A glutamate on a loop stood out in this binding site, beside a stretch of helices and strands rich in nonpolar side chains. The target was an archaeal ABM domain-containing protein, and the binder was a nanobody.

Target sequence: MILVQNHLKVKKEYAEAFENAFRNSAHSVDGFPGFVRNEVLRPIKGEEYIVAAYWATMDDFKRWMGSDQFRKAHSGGKLPSEAFNGESRITIHETI

Starting nanobody: QVQLQESGGGLVQAGGSLRLSCAASGSSLSLNMLTWYRQAPGKQREWVATMINDDQLFYASSVEGRFTLSRDNAKNTVYLQMNSLKPEDTAVYYCNLLLGIGIYWGQGTQVTVSS

Computed backbone of the complex, before any changes:
Amino acid sequence: MILVQNHLKVKKEYAEAFENAFRNSAHSVDGFPGFVRNEVLRPIKGEEYIVAAYWATMDDFKRWMGSDQFRKAHSGGKLPSEAFNGESRITIHETI
Amino acid sequence: QVQLQESGGGLVQAGGSLRLSCAASGSSLSLNMLTWYRQAPGKQREWVATMINDDQLFYASSVEGRFTLSRDNAKNTVYLQMNSLKPEDTAVYYCNLLLGIGIYWGQGTQVTVSS
Repeated sequence: MILVQNHLKVKKEYAEAFENAFRNSAHSVDGFPGFVRNEVLRPIKGEEYIVAAYWATMDDFKRWMGSDQFRKAHSGGKLPSEAFNGESRITIHETI
Repeated sequence: QVQLQESGGGLVQAGGSLRLSCAASGSSLSLNMLTWYRQAPGKQREWVATMINDDQLFYASSVEGRFTLSRDNAKNTVYLQMNSLKPEDTAVYYCNLLLGIGIYWGQGTQVTVSS
């Protein structure tokens, strides 16, 4: 199982808007082949959120990236770029 | 404000090569997810390749071994080197940047591969 994590530093004044944007779009990937689940992890300290998605295989994640559903799920600016404190980072791991 | 500009398209004979560029302004490419898509006339947009964090490279099976992603951090530019081009590679090529939860698109560059 593949875990894809987007590490985002969200400025404090944008935290509520960010969480609402995720709640409003969390189901956009539901039913796509190989998608397992997603979640957003709120930082206990600091500003680093993690938007996590679990995929059955790396090939399933690749098919998602190439889909119109992916493009539509990420279309439109939900937050301005100034909502983020620094650059985002994506990590990919396999569960054991 | 993030802006993307594709370039490097053109007309080339089959077996030839082109290098596409996606230049970004208003954000660094080094910590983002940059994706190349293509769209041929009358077809759906097709995923081509993705660069994640400048060191994780993914390719569609139709282009793997022929296309190569690279980057120039000084120019804030990602390249798609396209070798052994085929007529079926003819399309408008778009770069796309995922930043945070928002997506930014370029306007596209035409690639035409003649037989």

All structures and effects on binding were computed, and none was measured. Residues are numbered sequentially along each chain, without an antibody numbering scheme.

At the start, CDR1 reached that glutamate, E87, along with the target's M65 and F70. CDR2 covered target residues M58, K62, M65, I90 and I92, while CDR3 lay near N6, H74 and K78. Each trial mutated the template, meaning the best design so far.

## Trial 1: S30R

S30R, in CDR1, left predicted binding essentially unchanged. Serine had only grazed the target's E87, whereas arginine formed a salt bridge with it and added a backbone hydrogen bond. Exposed charges give up favorable contact with water when they pair, which may explain why the template was not displaced.

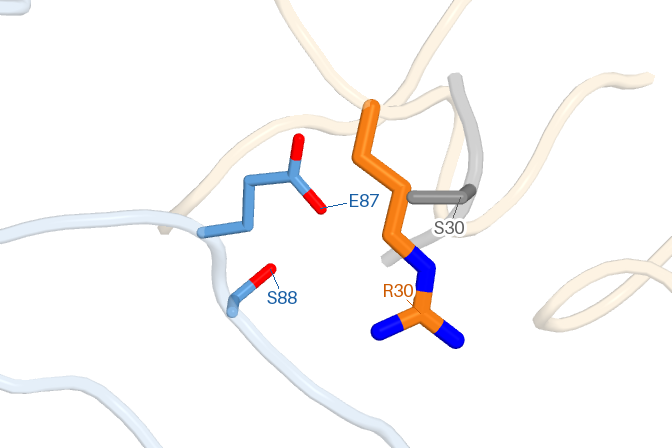
S30R near target E87 and S88, with the old side chain gray, the new one orange and target residues blue. Here and below, any dashes link polar atoms that lie close in one sampled model; the text goes by what most predictions agree on, which may be fewer bonds.

## Trial 2: G100N/G102S

The CDR3 pair G100N/G102S was predicted to bind better and became the template. N100 kept glycine's backbone hydrogen bond to target N6, added one to the backbone of S88, and touched L8 and F84. S102 merely brushed target H74, G77 and K78, while CDR1 gained hydrogen bonds to E87. The asparagine amide, well suited to pairing with exposed backbone, was the likelier contributor, though neither mutation was tested alone.

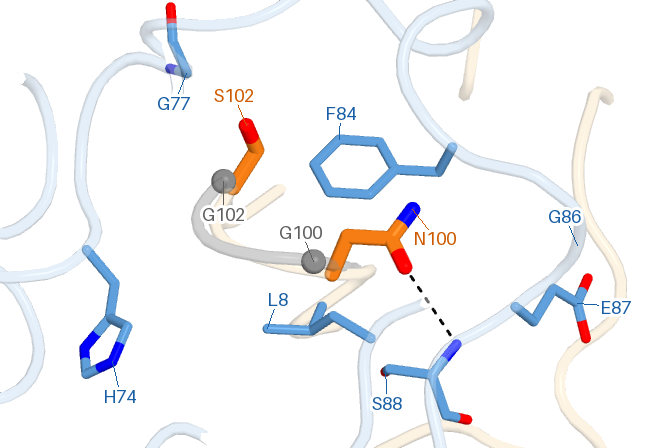
G100N/G102S among target L8, H74, G77, F84 and S88.

## Trial 3: S28R/S102N

With S28R in CDR1 and S102N in CDR3, predicted binding stayed level, so the template stood. R28 replaced a backbone hydrogen bond to target E87 with a salt bridge, and N102 bonded to the backbone of target L79. The binder's S27 lost its hydrogen bond to E87, so gains and losses may have cancelled.

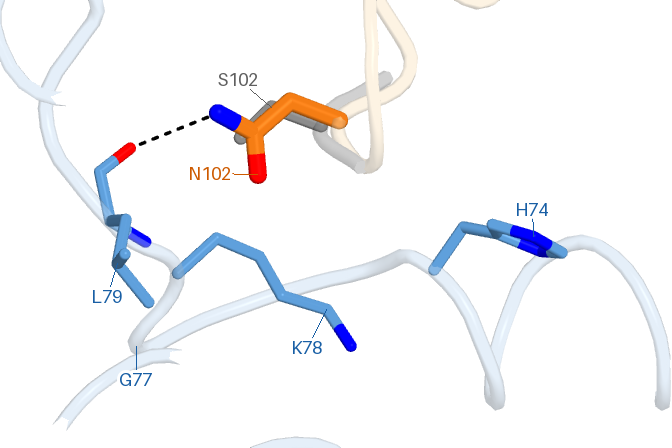
S102N beside target H74, G77, K78 and L79.

## Trial 4: I103M

I103M, in CDR3, came out ahead in the prediction and was carried forward. Isoleucine had touched only H74 on the target, but methionine also reached F70 and R71. As the sole mutation, it earned the credit, probably because a longer, unbranched side chain could follow the helix surface.

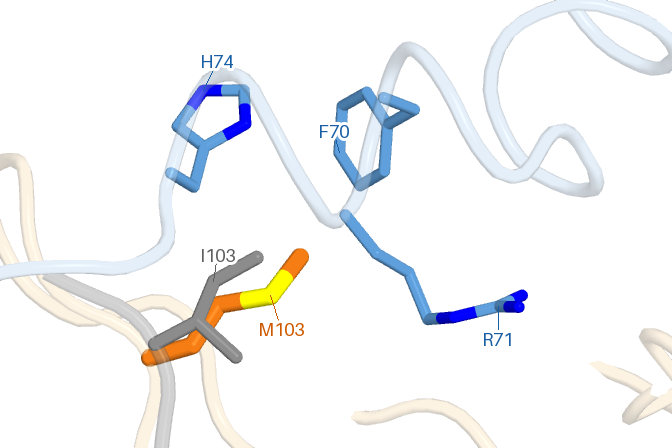
I103M against target F70, R71 and H74.

## Trial 5: I52Y/N100H

Combining I52Y in CDR2 with N100H in CDR3 made predicted binding much weaker, and both were dropped. Y52 extended beyond target I90 to F61, M65 and I92. H100 bonded to the backbone of target G86 but lost asparagine's hydrogen bonds to N6 and S88. Either crowding by the tyrosine or a poorer polar fit at position 100 could have been responsible.

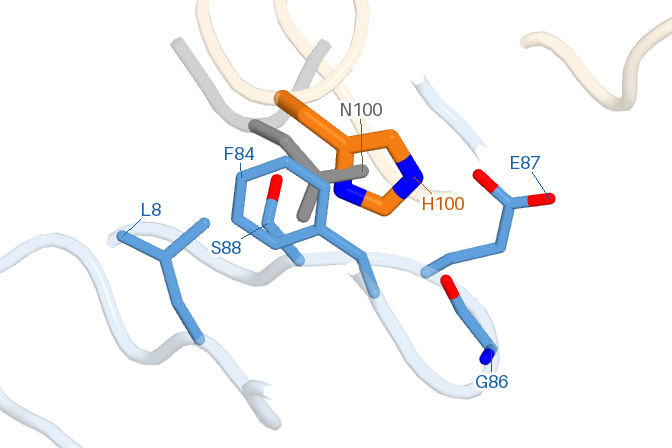
N100H with target L8, F84, G86, E87 and S88.

## Trial 6: F58Y/N100Y

F58Y/N100Y, spanning CDR2 and CDR3, was predicted to be tolerated, without replacing the template. Y58 kept phenylalanine's target contacts except M65. Y100 gave up the hydrogen bonds to target S88, but retained the one to N6, bonded to G86's backbone and reached S81. Position 100 could therefore accept a large ring, perhaps because other contacts compensated.

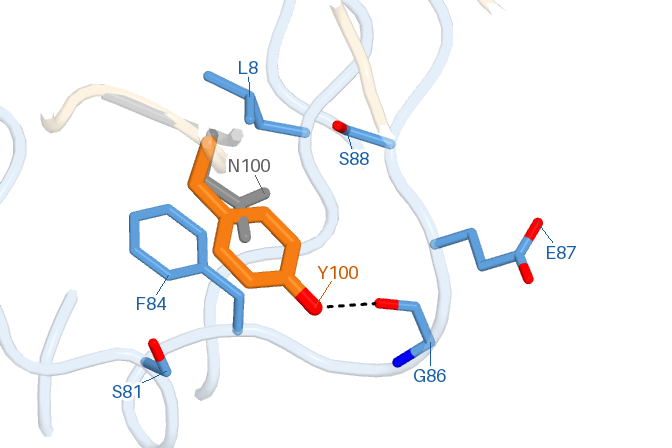
N100Y with target L8, S81, F84, G86 and S88.

## Trial 7: N32G/M33W

The CDR1 mutations N32G/M33W came out behind in the prediction and were discarded. Glycine removed a hydrogen bond to target S88. Tryptophan kept methionine's contacts with target M65, F70 and I90 and added F61. The lost bond, a looser loop or an oversized ring might each have outweighed that extra contact.

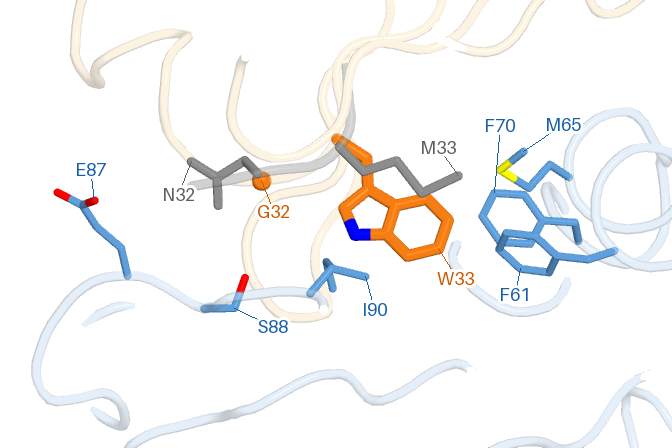
N32G/M33W facing target F61, M65, F70, S88 and I90.

## Trial 8: F58L

Predicted binding was about the same with F58L in CDR2, and the template kept phenylalanine. Leucine still lay against target M58 and K62 but fell short of M65 and I92, suggesting that the ring's full reach was dispensable.

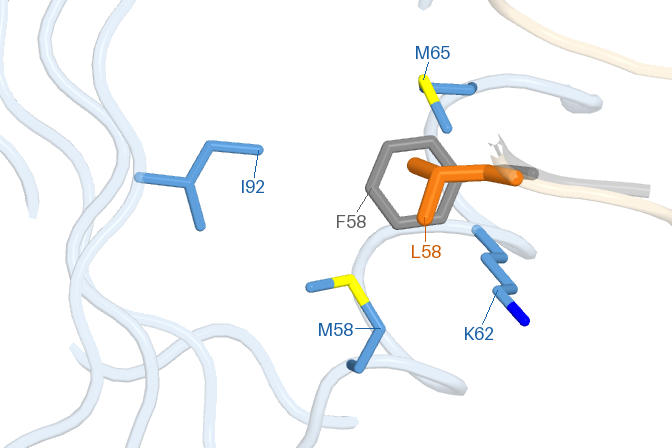
F58L near target M58, K62, M65 and I92.

## Trial 9: S28A/L99I

S28A in CDR1 and L99I in CDR3 made no real difference to predicted binding and were not kept. Where serine had made only slight contact with target E87, A28 formed a backbone hydrogen bond. I99 rested against E87 as leucine had, as one might expect of two similar aliphatic residues.

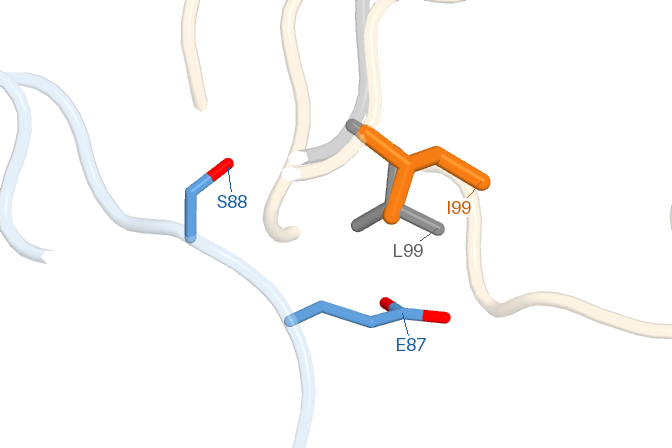
L99I beside target E87 and S88.

## Trial 10: S28G/F58V

S28G/F58V, in CDR1 and CDR2, was predicted to bind worse and was set aside. G28 lost touch with target E87, V58 held only target M58 and K62, and the binder's N100 lost its hydrogen bonds to S88. Leucine at position 58 had been tolerated with the same partners, so the cause may have been valine's shorter, branched shape or glycine's flexibility.

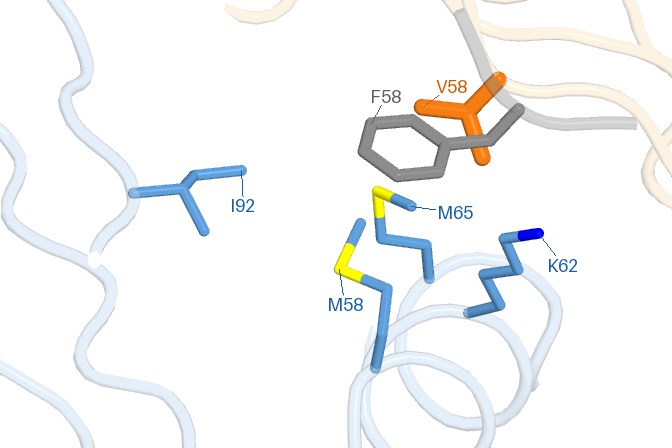
F58V near target M58, K62, M65 and I92.

## Trial 11: Q56L/I101F

Predicted binding improved with Q56L in CDR2 and I101F in CDR3, giving a new template. L56 settled against target I92, which glutamine had scarcely reached and the binder's F58 now left. F101 kept isoleucine's contact with target L8 and exchanged L79 and F84 for V51. Both mutations plausibly buried more nonpolar surface on the strands, but their shares could not be separated.

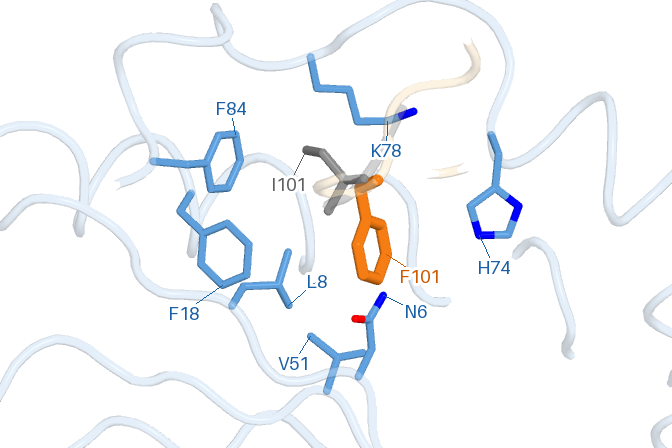
I101F among target N6, L8, F18, V51 and F84.

## Trial 12: L31V/I52T

L31V in CDR1 with I52T in CDR2 was predicted to be neutral, leaving the template in place. Position 31 shifted from target R89 to E87. T52 gave up isoleucine's contacts with target F61 and I90 and only skimmed I92. The contacts did not explain why this loss cost so little.

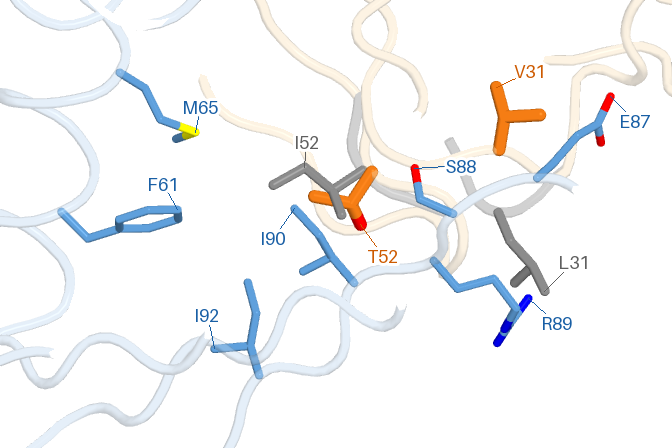
L31V/I52T near target F61, E87, R89, I90 and I92.

## Trial 13: S28I/F101T

S28I/F101T, in CDR1 and CDR3, reduced predicted binding and was not adopted. I28 lost the backbone hydrogen bond to target E87, although the binder's L29 and S30 formed their own. T101 touched target F84 instead of L8 and V51. A small polar residue probably covered that hydrophobic patch poorly, though S28I may have contributed.

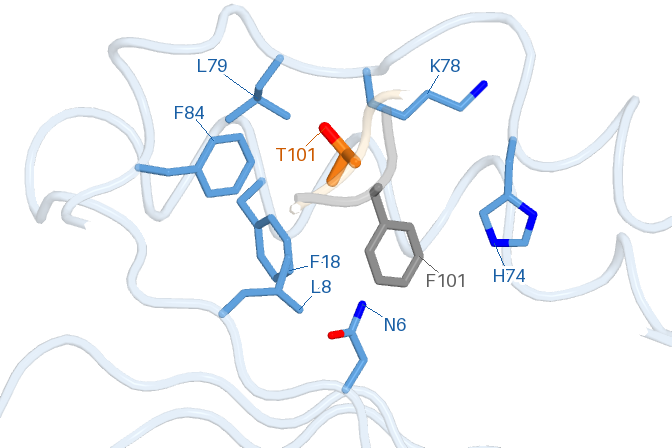
F101T among target L8, F18, L79 and F84.

## Trial 14: S27T

The CDR1 mutation S27T left predicted binding unchanged, and serine stayed. Both residues carry a hydroxyl and both hydrogen-bonded to target E87, so the extra methyl group apparently added little.

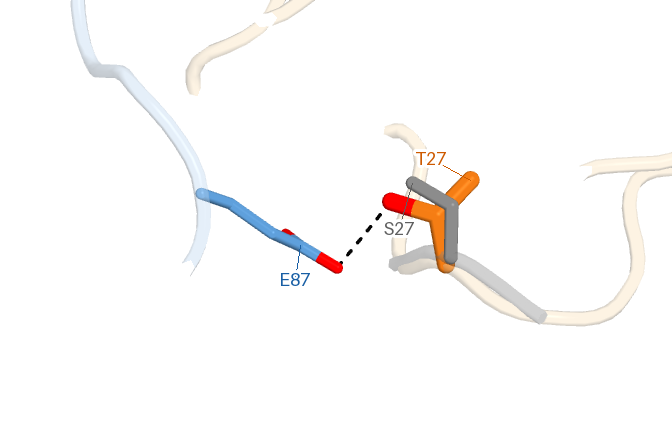
S27T next to target E87.

## Trial 15: Y59W/L99I

Y59W in CDR2 with L99I in CDR3 was predicted to bind about as well as the template, which was retained. W59 preserved tyrosine's backbone hydrogen bond to target K62, and I99 again stood in for leucine against E87. With those interactions intact, a similar result made chemical sense.

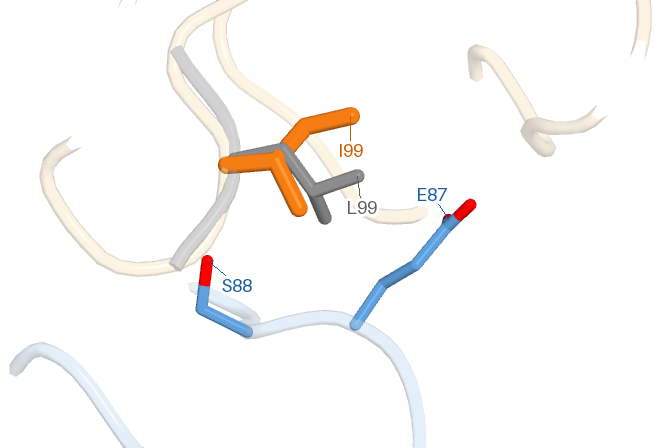
L99I alongside target E87 and S88.

## Trial 16: Y59H/N100L

Y59H/N100L, in CDR2 and CDR3, was predicted to be severely damaging and was dropped. H59 lost the backbone hydrogen bond to target K62. L100 touched target L8 and F84, but asparagine's bonds to G86 and S88 were gone. Leucine's side chain cannot hydrogen-bond, a likely handicap here, although both positions lost an anchor.

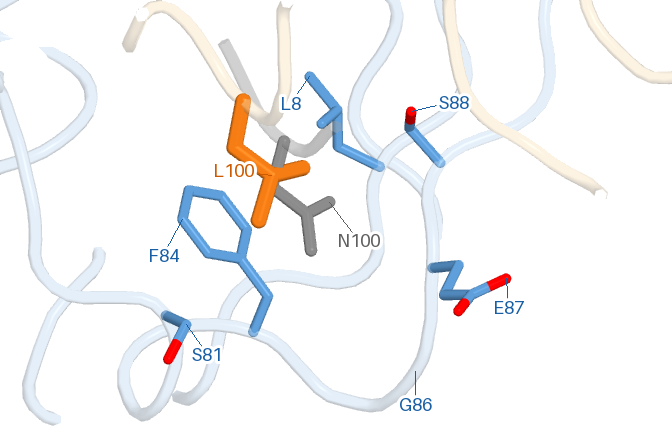
N100L with target L8, F84, G86 and S88.

## Trial 17: Y59F/N100L

Y59F/N100L, at the same two positions, fell far behind in the prediction, so the template remained. F59 also lost contact with target K62. CDR3 shifted, and L100 left target G86 and S88 for L8, F18 and V51, its backbone bonding to H74. The repeated drop cast suspicion on leucine, but N100L was never separated from a mutation at position 59.

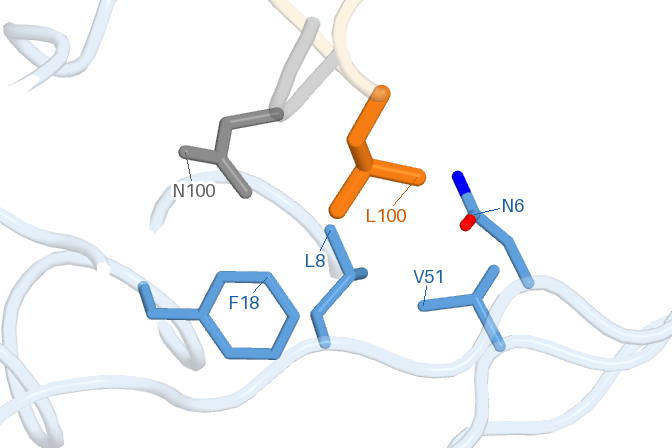
N100L near target N6, L8, F18 and V51, with the old binder superimposed on the new pose.

## The resulting design

The best design came from trial 11 and carried Q56L/G100N/I101F/G102S/I103M. It was predicted to bind far better than the starting nanobody, with a confidently modelled interface.

Final nanobody: QVQLQESGGGLVQAGGSLRLSCAASGSSLSLNMLTWYRQAPGKQREWVATMINDDLLFYASSVEGRFTLSRDNAKNTVYLQMNSLKPEDTAVYYCNLLLNFSMYWGQGTQVTVSS

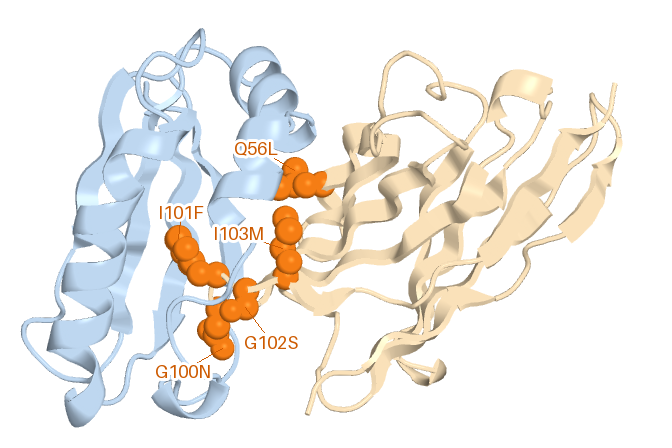
The final complex, with the target pale blue, the binder pale orange and side chains that differ from the start as orange spheres.

The predictions favored hydrophobic coverage of the target's helices and strands. The clearest case was methionine at binder position 103, against F70, R71 and H74. Leucine at 56, on target I92, and phenylalanine at 101, on L8 and V51, were favored as a pair. The binder's M33 covered target M65, F70 and I90, while position 58 accepted phenylalanine, tyrosine or leucine against target M58 and K62.

At the target's G86 to S88 loop, the predictions favored hydrogen bonding, with asparagine at binder position 100 and tyrosine tolerated. Serine or threonine at 27 suited target E87, and added salt bridges brought no predicted gain.

The changes to avoid were all seen in pairs, so each warning is tentative: leucine or histidine at binder position 100, threonine at 101, valine at 58, histidine or phenylalanine at 59, large rings at 33 or 52, glycine at 28 or 32, and isoleucine at 28. Overall, the predictions favored extending nonpolar contact while keeping hydrogen bonds to the target's backbone.